# Editing a minibinder against an Ichthyocystis polyketide cyclase-like protein

A lone proline, set in a strand between an asparagine and an isoleucine, is the most distinctive residue of a site built from strands, loops and some helix. The target is a conserved Ichthyocystis protein with a polyketide cyclase / dehydrase and lipid transport domain, and the sequence may cover only that domain.

Target sequence: MAHIYKEALLTYSAHQVFLVIADIPSYPLFLDWCDEAKIDERPSDNMVCATIGINFHGIKQSFQTQNTMIADQSIELSLLKGPFKRLRGLWLLNPIDNQSLSGCHVSFDIEYEFSHVMLEKAVGPVFDKITNSFVDSFVKRVKDVYGKF

Starting minibinder, 65 residues: MSEEEREYLIEFLELLKGKMPEIRKKFSKKGRKVGEKYKLIGPFKLPLNASDEDIDELIEKIKKQ

Computed backbone of the complex, before any changes:
């Protein structure tokens, strides 16, 4: 069982950050390990099912999550398909604002357990590195999309 | 860094003064040690345990660049 928690303080609004996280089809543009990211289904306004494909040094895996969203506040990831016995993730966005400024505190909390020990040995170190880099990669994307800071 | 960007960053850091303990408390899980450094957007870093004095020092560093 792996448990990874990362956080950042940003000078971008919770809305700006939320839009970057929710823009799943763009993930291959800025996540170098990601070769596929697509929305498979939109069961409701606040729920999407998405497939993420990993390709890191010839190690290929994919998984599907159901993402449950509260706009500008949270994105919860629940496992639908993949090489995991369980996977659960949570993005939290909390605004740090006043009359003239917009910023936010962002956190990402993920737990996962691979379905088999041999698979864990082969893919686990790669997935650990990827998940530890999530927040930093999204922070960089936010800067690239919105500029200046 | 443009003067506009500098002023915005300074104003954001002023907003953070007095709020860092609340921010740490709100997002920290029970029993988890807060030791990871935050990255501010831009070239500067502000740790989660930054004091108001630490923030003031960063503001002065920014003003001098």
């Amino acid at each position: 069982m792996a448990h990874i928690y990362k956080e950042a303080l940003l000078t971008y609004s919770a809305h700006q950050v939320f839009l970057v996280i929710a823009d799943i089809p763009s993930y291959p543009l800025f996540l170098d390990w990601c070769d596929e990211a697509k929305i498979d289904e939109r069961p409701s306004d606040n729920m999407v099912c998405a497939t993420i494909g990993i390709n890191f040094h010839g190690i290929k895996q994919s998984f599907q999550t159901q993402n449950t969203m509260i706009a500008d506040q949270s994105i919860e990831l629940s496992l639908l398909k993949g090489p995991f016995k369980r996977l659960r993730g949570l993005w939290l966005l909390n605004p740090i604002d006043n009359q003239s400024l917009s910023g936010c505190h962002v956190s990402f909390d993920i737990e996962y357990e691979f379905s088999h020990v041999m698979l864990e040995k082969a893919v686990g170190p790669v997935f650990d590195k990827i998940t530890n880099s999530f927040v930093d990669s999204f922070v960089k994307r936010v800067k690239d999309v919105y500029g200046k800071f | 860094m443009s003067e506009e960007e500098r002023e915005y960053l300074i104003e954001f850091l002023e907003l953070l003064k007095g709020k860092m303990p609340e921010i740490r408390k709100k997002f920290s899980k029970k029993g988890r040690k807060v030791g990871e450094k935050y990255k501010l957007i831009g070239p500067f870093k502000l740790p989660l345990n930054a004091s108001d004095e630490d923030i003031d020092e960063l503001i002065e560093k920014i003003k001098k660049q």

Every structure and every effect on binding here is a computer prediction, not a measurement. All edits are to the binder.

## 1. L15T and Y38E

L15T puts a small polar residue in the binder's first helix, and Y38E puts an acid in its first strand. The starting design has no reliable placement on the target, so neither old residue has known partners. The pair is disfavored by the calculation. The placement stays uncertain; losing hydrophobic surface may matter, but the edits cannot be judged separately.

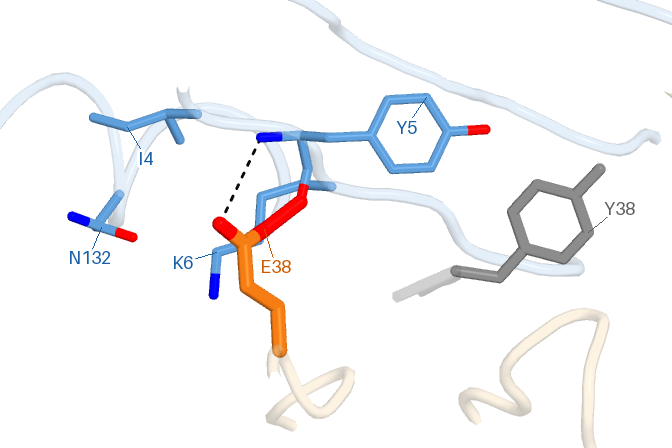
Y38E near target I4, Y5, K6 and N132, with the old binder laid onto the new pose, the old side chain gray, the new one orange and target residues blue. Throughout, dashed lines are the polar contacts of just the one model drawn; the text follows the consensus of the predictions, so the two can differ.

## 2. L9A

Binder L9, in the first helix and without assignable contacts, is trimmed to alanine. The calculation disfavors the edit. No dependable pose emerges to explain why, though removing most of a leucine could leave a gap in the binder's own packing.

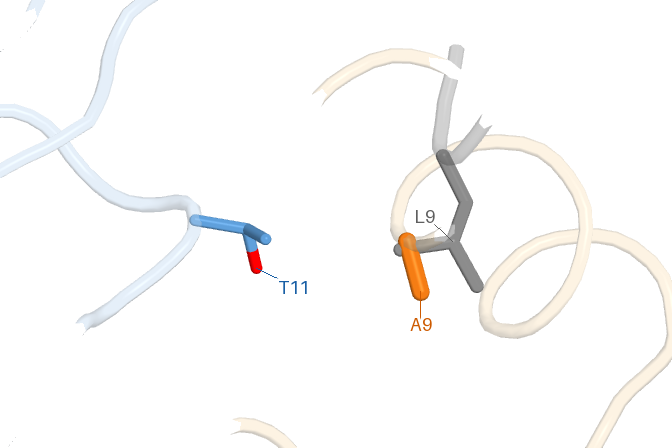
Binder edit L9A beside target T11.

## 3. F12V

F12V replaces an aromatic ring in the same helix, its partners unknown, with a short branched side chain. This design is disfavored relative to the start, and its docking remains unresolved. Valine offers less nonpolar surface and suits helices less well, and either could account for the loss.

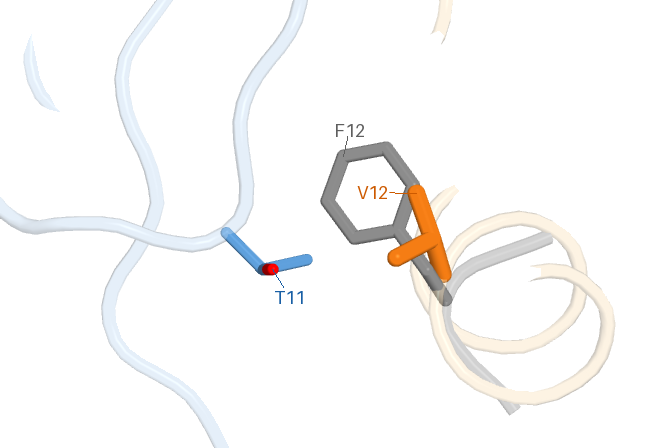
F12V near target T11, with the old binder superposed on the new pose.

## 4. K29G

Binder K29 lies in a loop and has no established target partner. Replacing it with glycine removes a positive charge and frees the backbone. The calculation is about indifferent, and the start remains the best design so far. With neither version clearly docked, the tie says little about what this lysine could do at an interface.

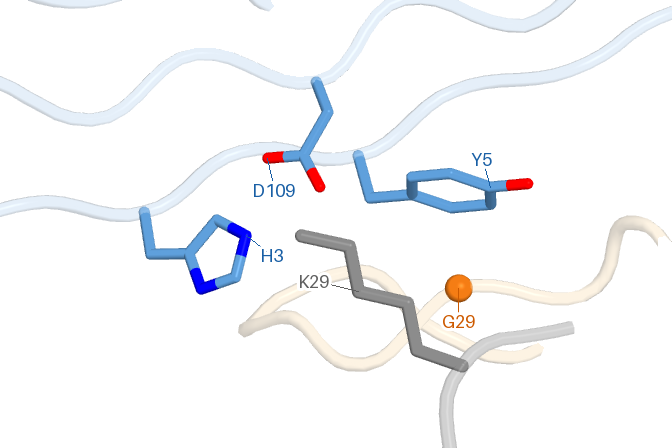
K29G with target H3, Y5 and D109.

## 5. F12A and L48F

F12A removes the ring from the first helix while L48F adds one to a loop. No contacts can be trusted for either original residue. Together they are disfavored by the calculation, again without a settled pose. The result agrees with design 3 in suggesting that position 12 needs bulk, but L48F may share the blame.

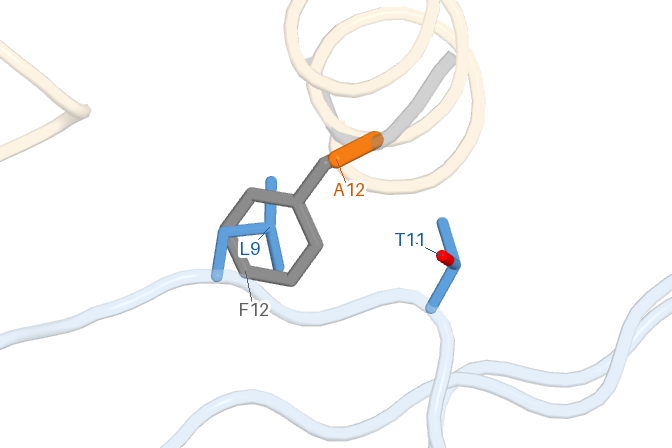
F12A near target L9 and T11, with the old binder overlaid on the new pose.

## 6. F12Q and L16V

Binder F12 becomes a polar glutamine, and L16, a helical turn away, shrinks to valine. What the old pair touches is undetermined. The calculation disfavors this design and cannot place it firmly. Both edits thin the nonpolar surface on one face of the helix, a plausible cost that cannot be divided between them.

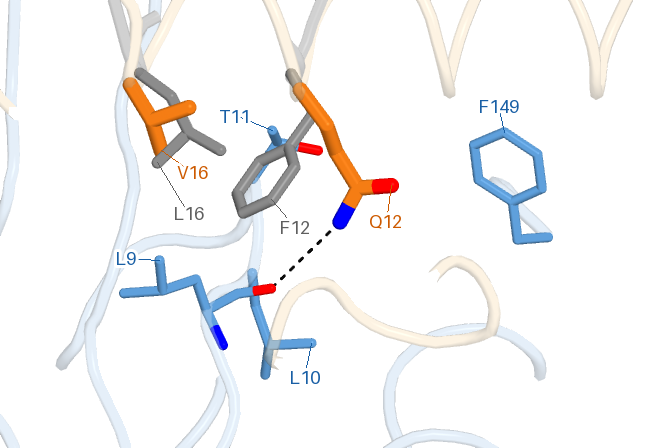
F12Q and L16V near target L9, L10, T11 and F149, with the old binder laid onto the new pose.

## 7. L9V and G42L

L9V shortens a leucine in the binder's first helix, and G42L gives a loop glycine a bulky side chain. Neither starting residue has a defined contact. The combination is disfavored, and no clear binding mode appears. Alanine and valine might both underfill position 9, or the loop might need glycine's flexibility.

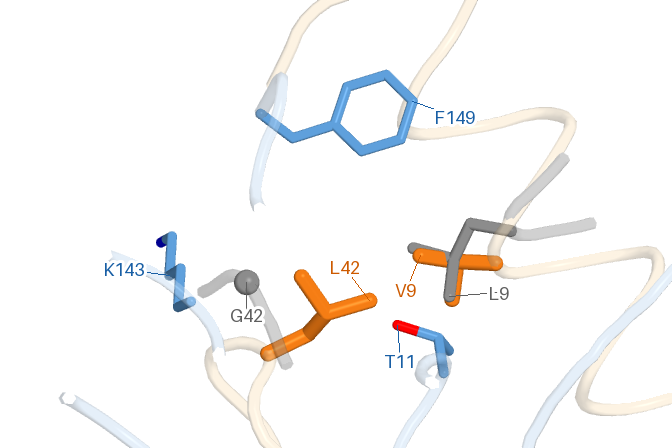
Binder edits G42L and L9V with target T11, K143 and F149.

## 8. L15A and K39L

L15A cuts back the first helix, while K39L exchanges a charge for a hydrophobic group in the first strand. The old residues' partners are unknown. Against the start, the calculation disfavors the pair. No interface can be read from it, although, as in design 1, the loss coincides with a smaller residue at position 15.

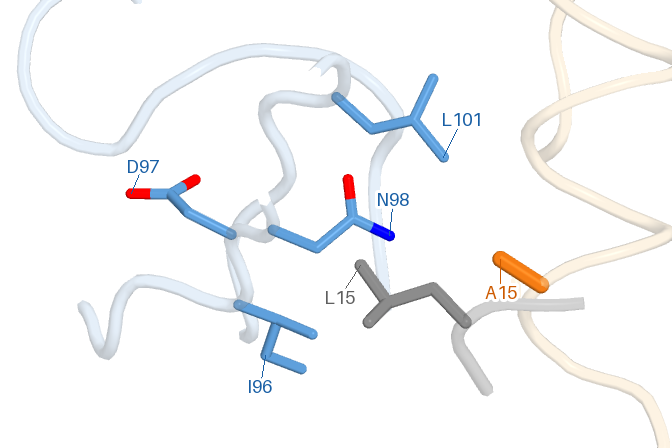
L15A with target I96, D97, N98 and L101.

## 9. Y38L

Binder Y38, a strand residue with no reliable contacts, gives up its ring and hydroxyl to become leucine. The edit is neither favored nor disfavored to any real degree, so the start is kept. The pose is still doubtful. Leucine may preserve enough nonpolar bulk to stand in for tyrosine in this background.

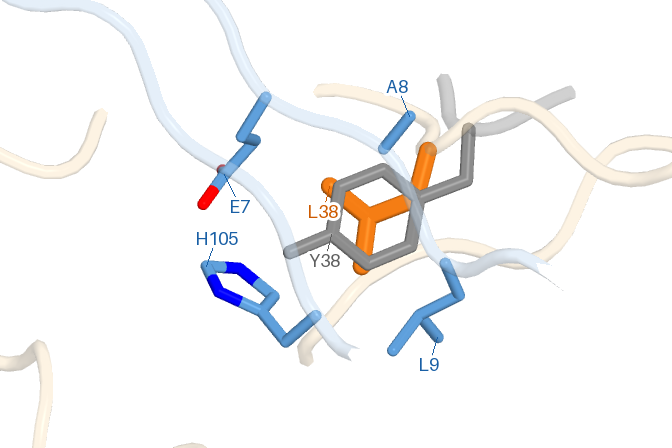
Y38L with target E7, A8, L9 and H105.

## 10. E5F and Y8Q

Early in the binder's first helix, E5F trades an acid for a ring and Y8Q trades a ring for an amide. Neither old residue can be matched to a target partner. This rearrangement is disfavored by the calculation. It too lacks a trustworthy pose, so contacts offer no explanation.

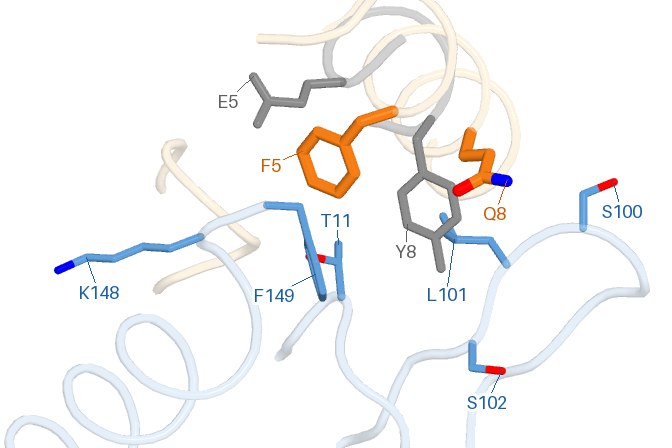
Y8Q and E5F with target T11, S100, L101, S102, K148 and F149.

## 11. K39R

K39R keeps the positive charge in the binder's first strand but replaces lysine, which has no assignable partner, with arginine. The calculation favors the edit, and it is carried forward in the best design so far.

The binder now takes a credible pose, with R39 resting against target E7 and L9 and forming a salt bridge to E7. Since lysine is also positive, charge alone is an unlikely explanation. Arginine's longer reach and flat guanidinium group, which can donate several hydrogen bonds, probably suit this acidic spot on the target's strand better.

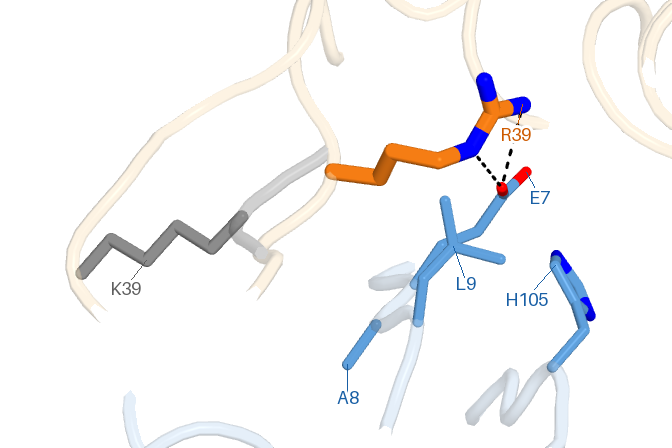
K39R with target E7, A8, L9 and H105, the old binder superposed on the new pose.

## 12. Y8R

Y8R is added to the K39R design. Binder Y8 lies against target T11, L101 and F149, and hydrogen-bonds to K148 and the backbone of S102. The edit is disfavored by the calculation.

R8 touches only target T11, hydrogen-bonding to its backbone. Elsewhere, binder F12 gains contact with target L101, while binder E5 loses target F149. In this background, a flexible charged chain seems a poor substitute for a ring that serves both nonpolar and polar neighbors.

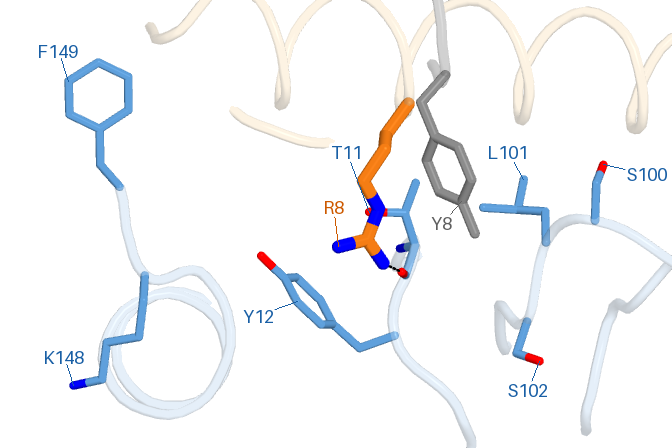
Y8R with target T11, Y12, S100, L101, S102, K148 and F149.

## 13. L15V

In the best design so far, binder L15 nestles against target I96, D97, N98 and L101. L15V keeps it hydrophobic but shortens it. The calculation strongly disfavors the change, and the defined pose is lost. Valine probably cannot reach across this patch, and its branching near the backbone may unsettle the helix. The designs carrying threonine or alanine here fit a need for leucine's length, though each had another edit.

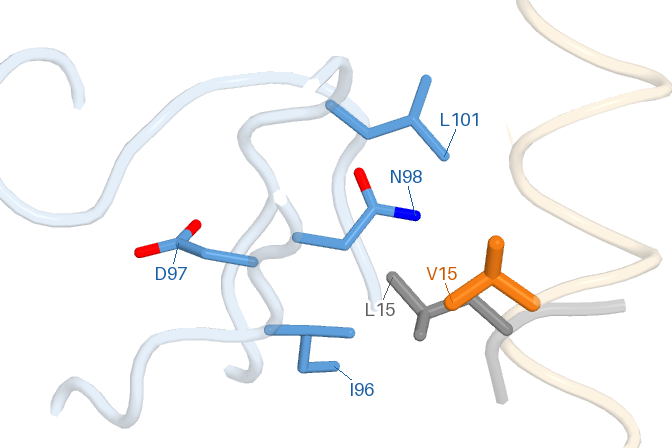
L15V with target I96, D97, N98 and L101.

## 14. Y8R and K61R

Y8R is paired with K61R in the binder's third helix. Y8 has its contacts with target T11, L101, S102, K148 and F149, whereas K61 has no consistent partner. The pair is disfavored relative to the K39R design. The binder can no longer be placed with confidence, and K61R evidently does not offset the tyrosine's replacement.

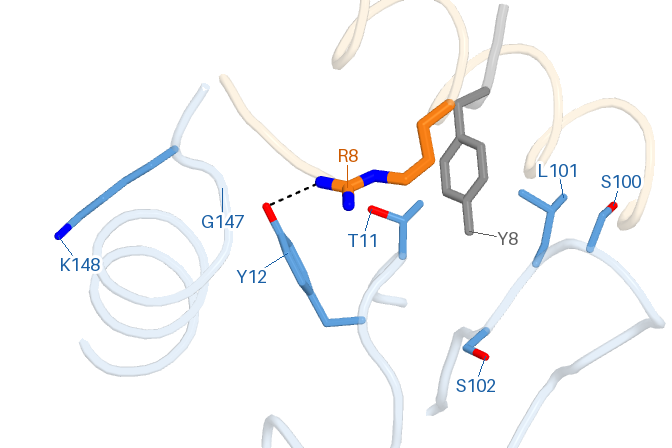
Y8R with target T11, Y12, S100, L101, S102, G147 and K148.

## 15. R39L

R39L puts leucine in place of the binder arginine that leans on target E7 and L9 and pairs with the E7 charge. It is heavily disfavored by the calculation, and the docking becomes uncertain again. Leucine cannot form a salt bridge or side-chain hydrogen bonds. Taken with lysine's showing, this suggests that the position needs both arginine's charge and its shape.

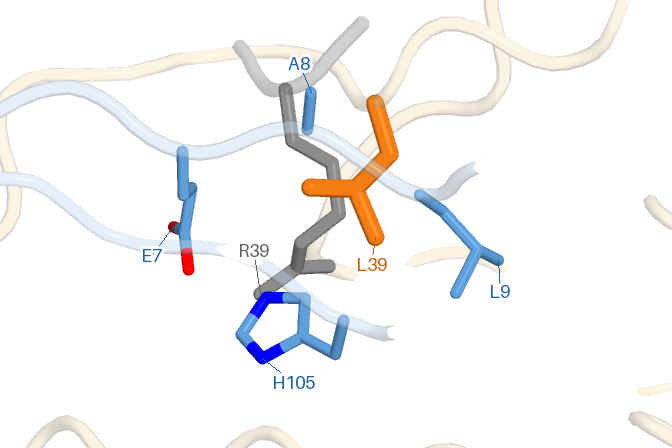
R39L with target E7, A8, L9 and H105.

## 16. Y8R and K45T

Y8R is combined with K45T in the binder's second strand. Y8 again starts among target T11, L101, S102, K148 and F149, and K45 makes no lasting target contact. The calculation strongly favors the pair, and both edits are kept.

The pose shifts. R8 only grazes target T11, Y12 and L101, and T45 has no steady partner either. Binder F12 gains target L101, binder M20 meets target L9, and binder S28 hydrogen-bonds to target E7. Meanwhile, binder E5, F12 and L15 lose target F149, G103 and I96, respectively.

The edited residues' own contacts do not explain the gain. Threonine suits strands, so it may help the binder settle differently. K45T is all that separates this design from design 12, but it is never tested without Y8R, so whether it would help alone is unknown.

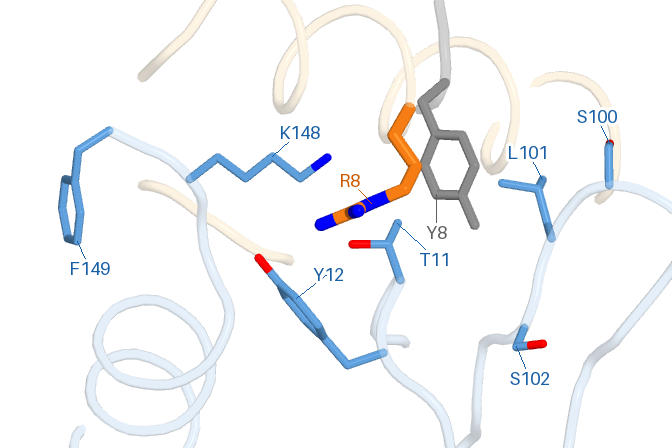
Y8R with target T11, Y12, S100, L101, S102, K148 and F149.

## What the target asks of a binder

Design 16 is the best overall, carrying Y8R, K39R and K45T. The calculation favors it by a large margin over the start and models its interface with confidence.

Final sequence: MSEEERERLIEFLELLKGKMPEIRKKFSKKGRKVGEKYRLIGPFTLPLNASDEDIDELIEKIKKQ

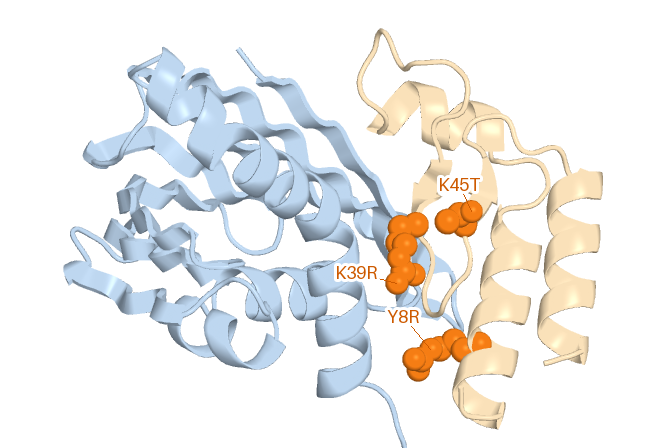
The final complex, with the target pale blue, the binder pale orange and the side chains that differ from the start as orange spheres.

The predictions favor a binder strand paired with the target's strand at E7 and L9. Binder R39 makes those backbone hydrogen bonds, touches target A8 and V139, and in the final pose forms its salt bridge with D136 instead of E7. Arginine is preferred here over lysine or leucine. Alongside it, binder Y38 and L40 cover target L9, and binder I41 reaches target L10, Y12 and K143.

They also favor large nonpolar side chains in the first helix. Binder F12 spans target L9, L10, T11, I96 and L101, and binder L15 meets target N98. Binder L16, I23 and F27 gather around target I96, though their individual worth is untested.

Polar contacts complete the modelled interface: binder E5 with target K143, binder E11 with target S100, binder S28 with target E7, and binder K29 with target H3, Y5 and D109. None is shown to be essential.

The predictions argue against shrinking binder L9, F12 or L15 and against giving up R39. They favor arginine at position 8 only in the design that also has threonine at 45, so those edits are best carried together.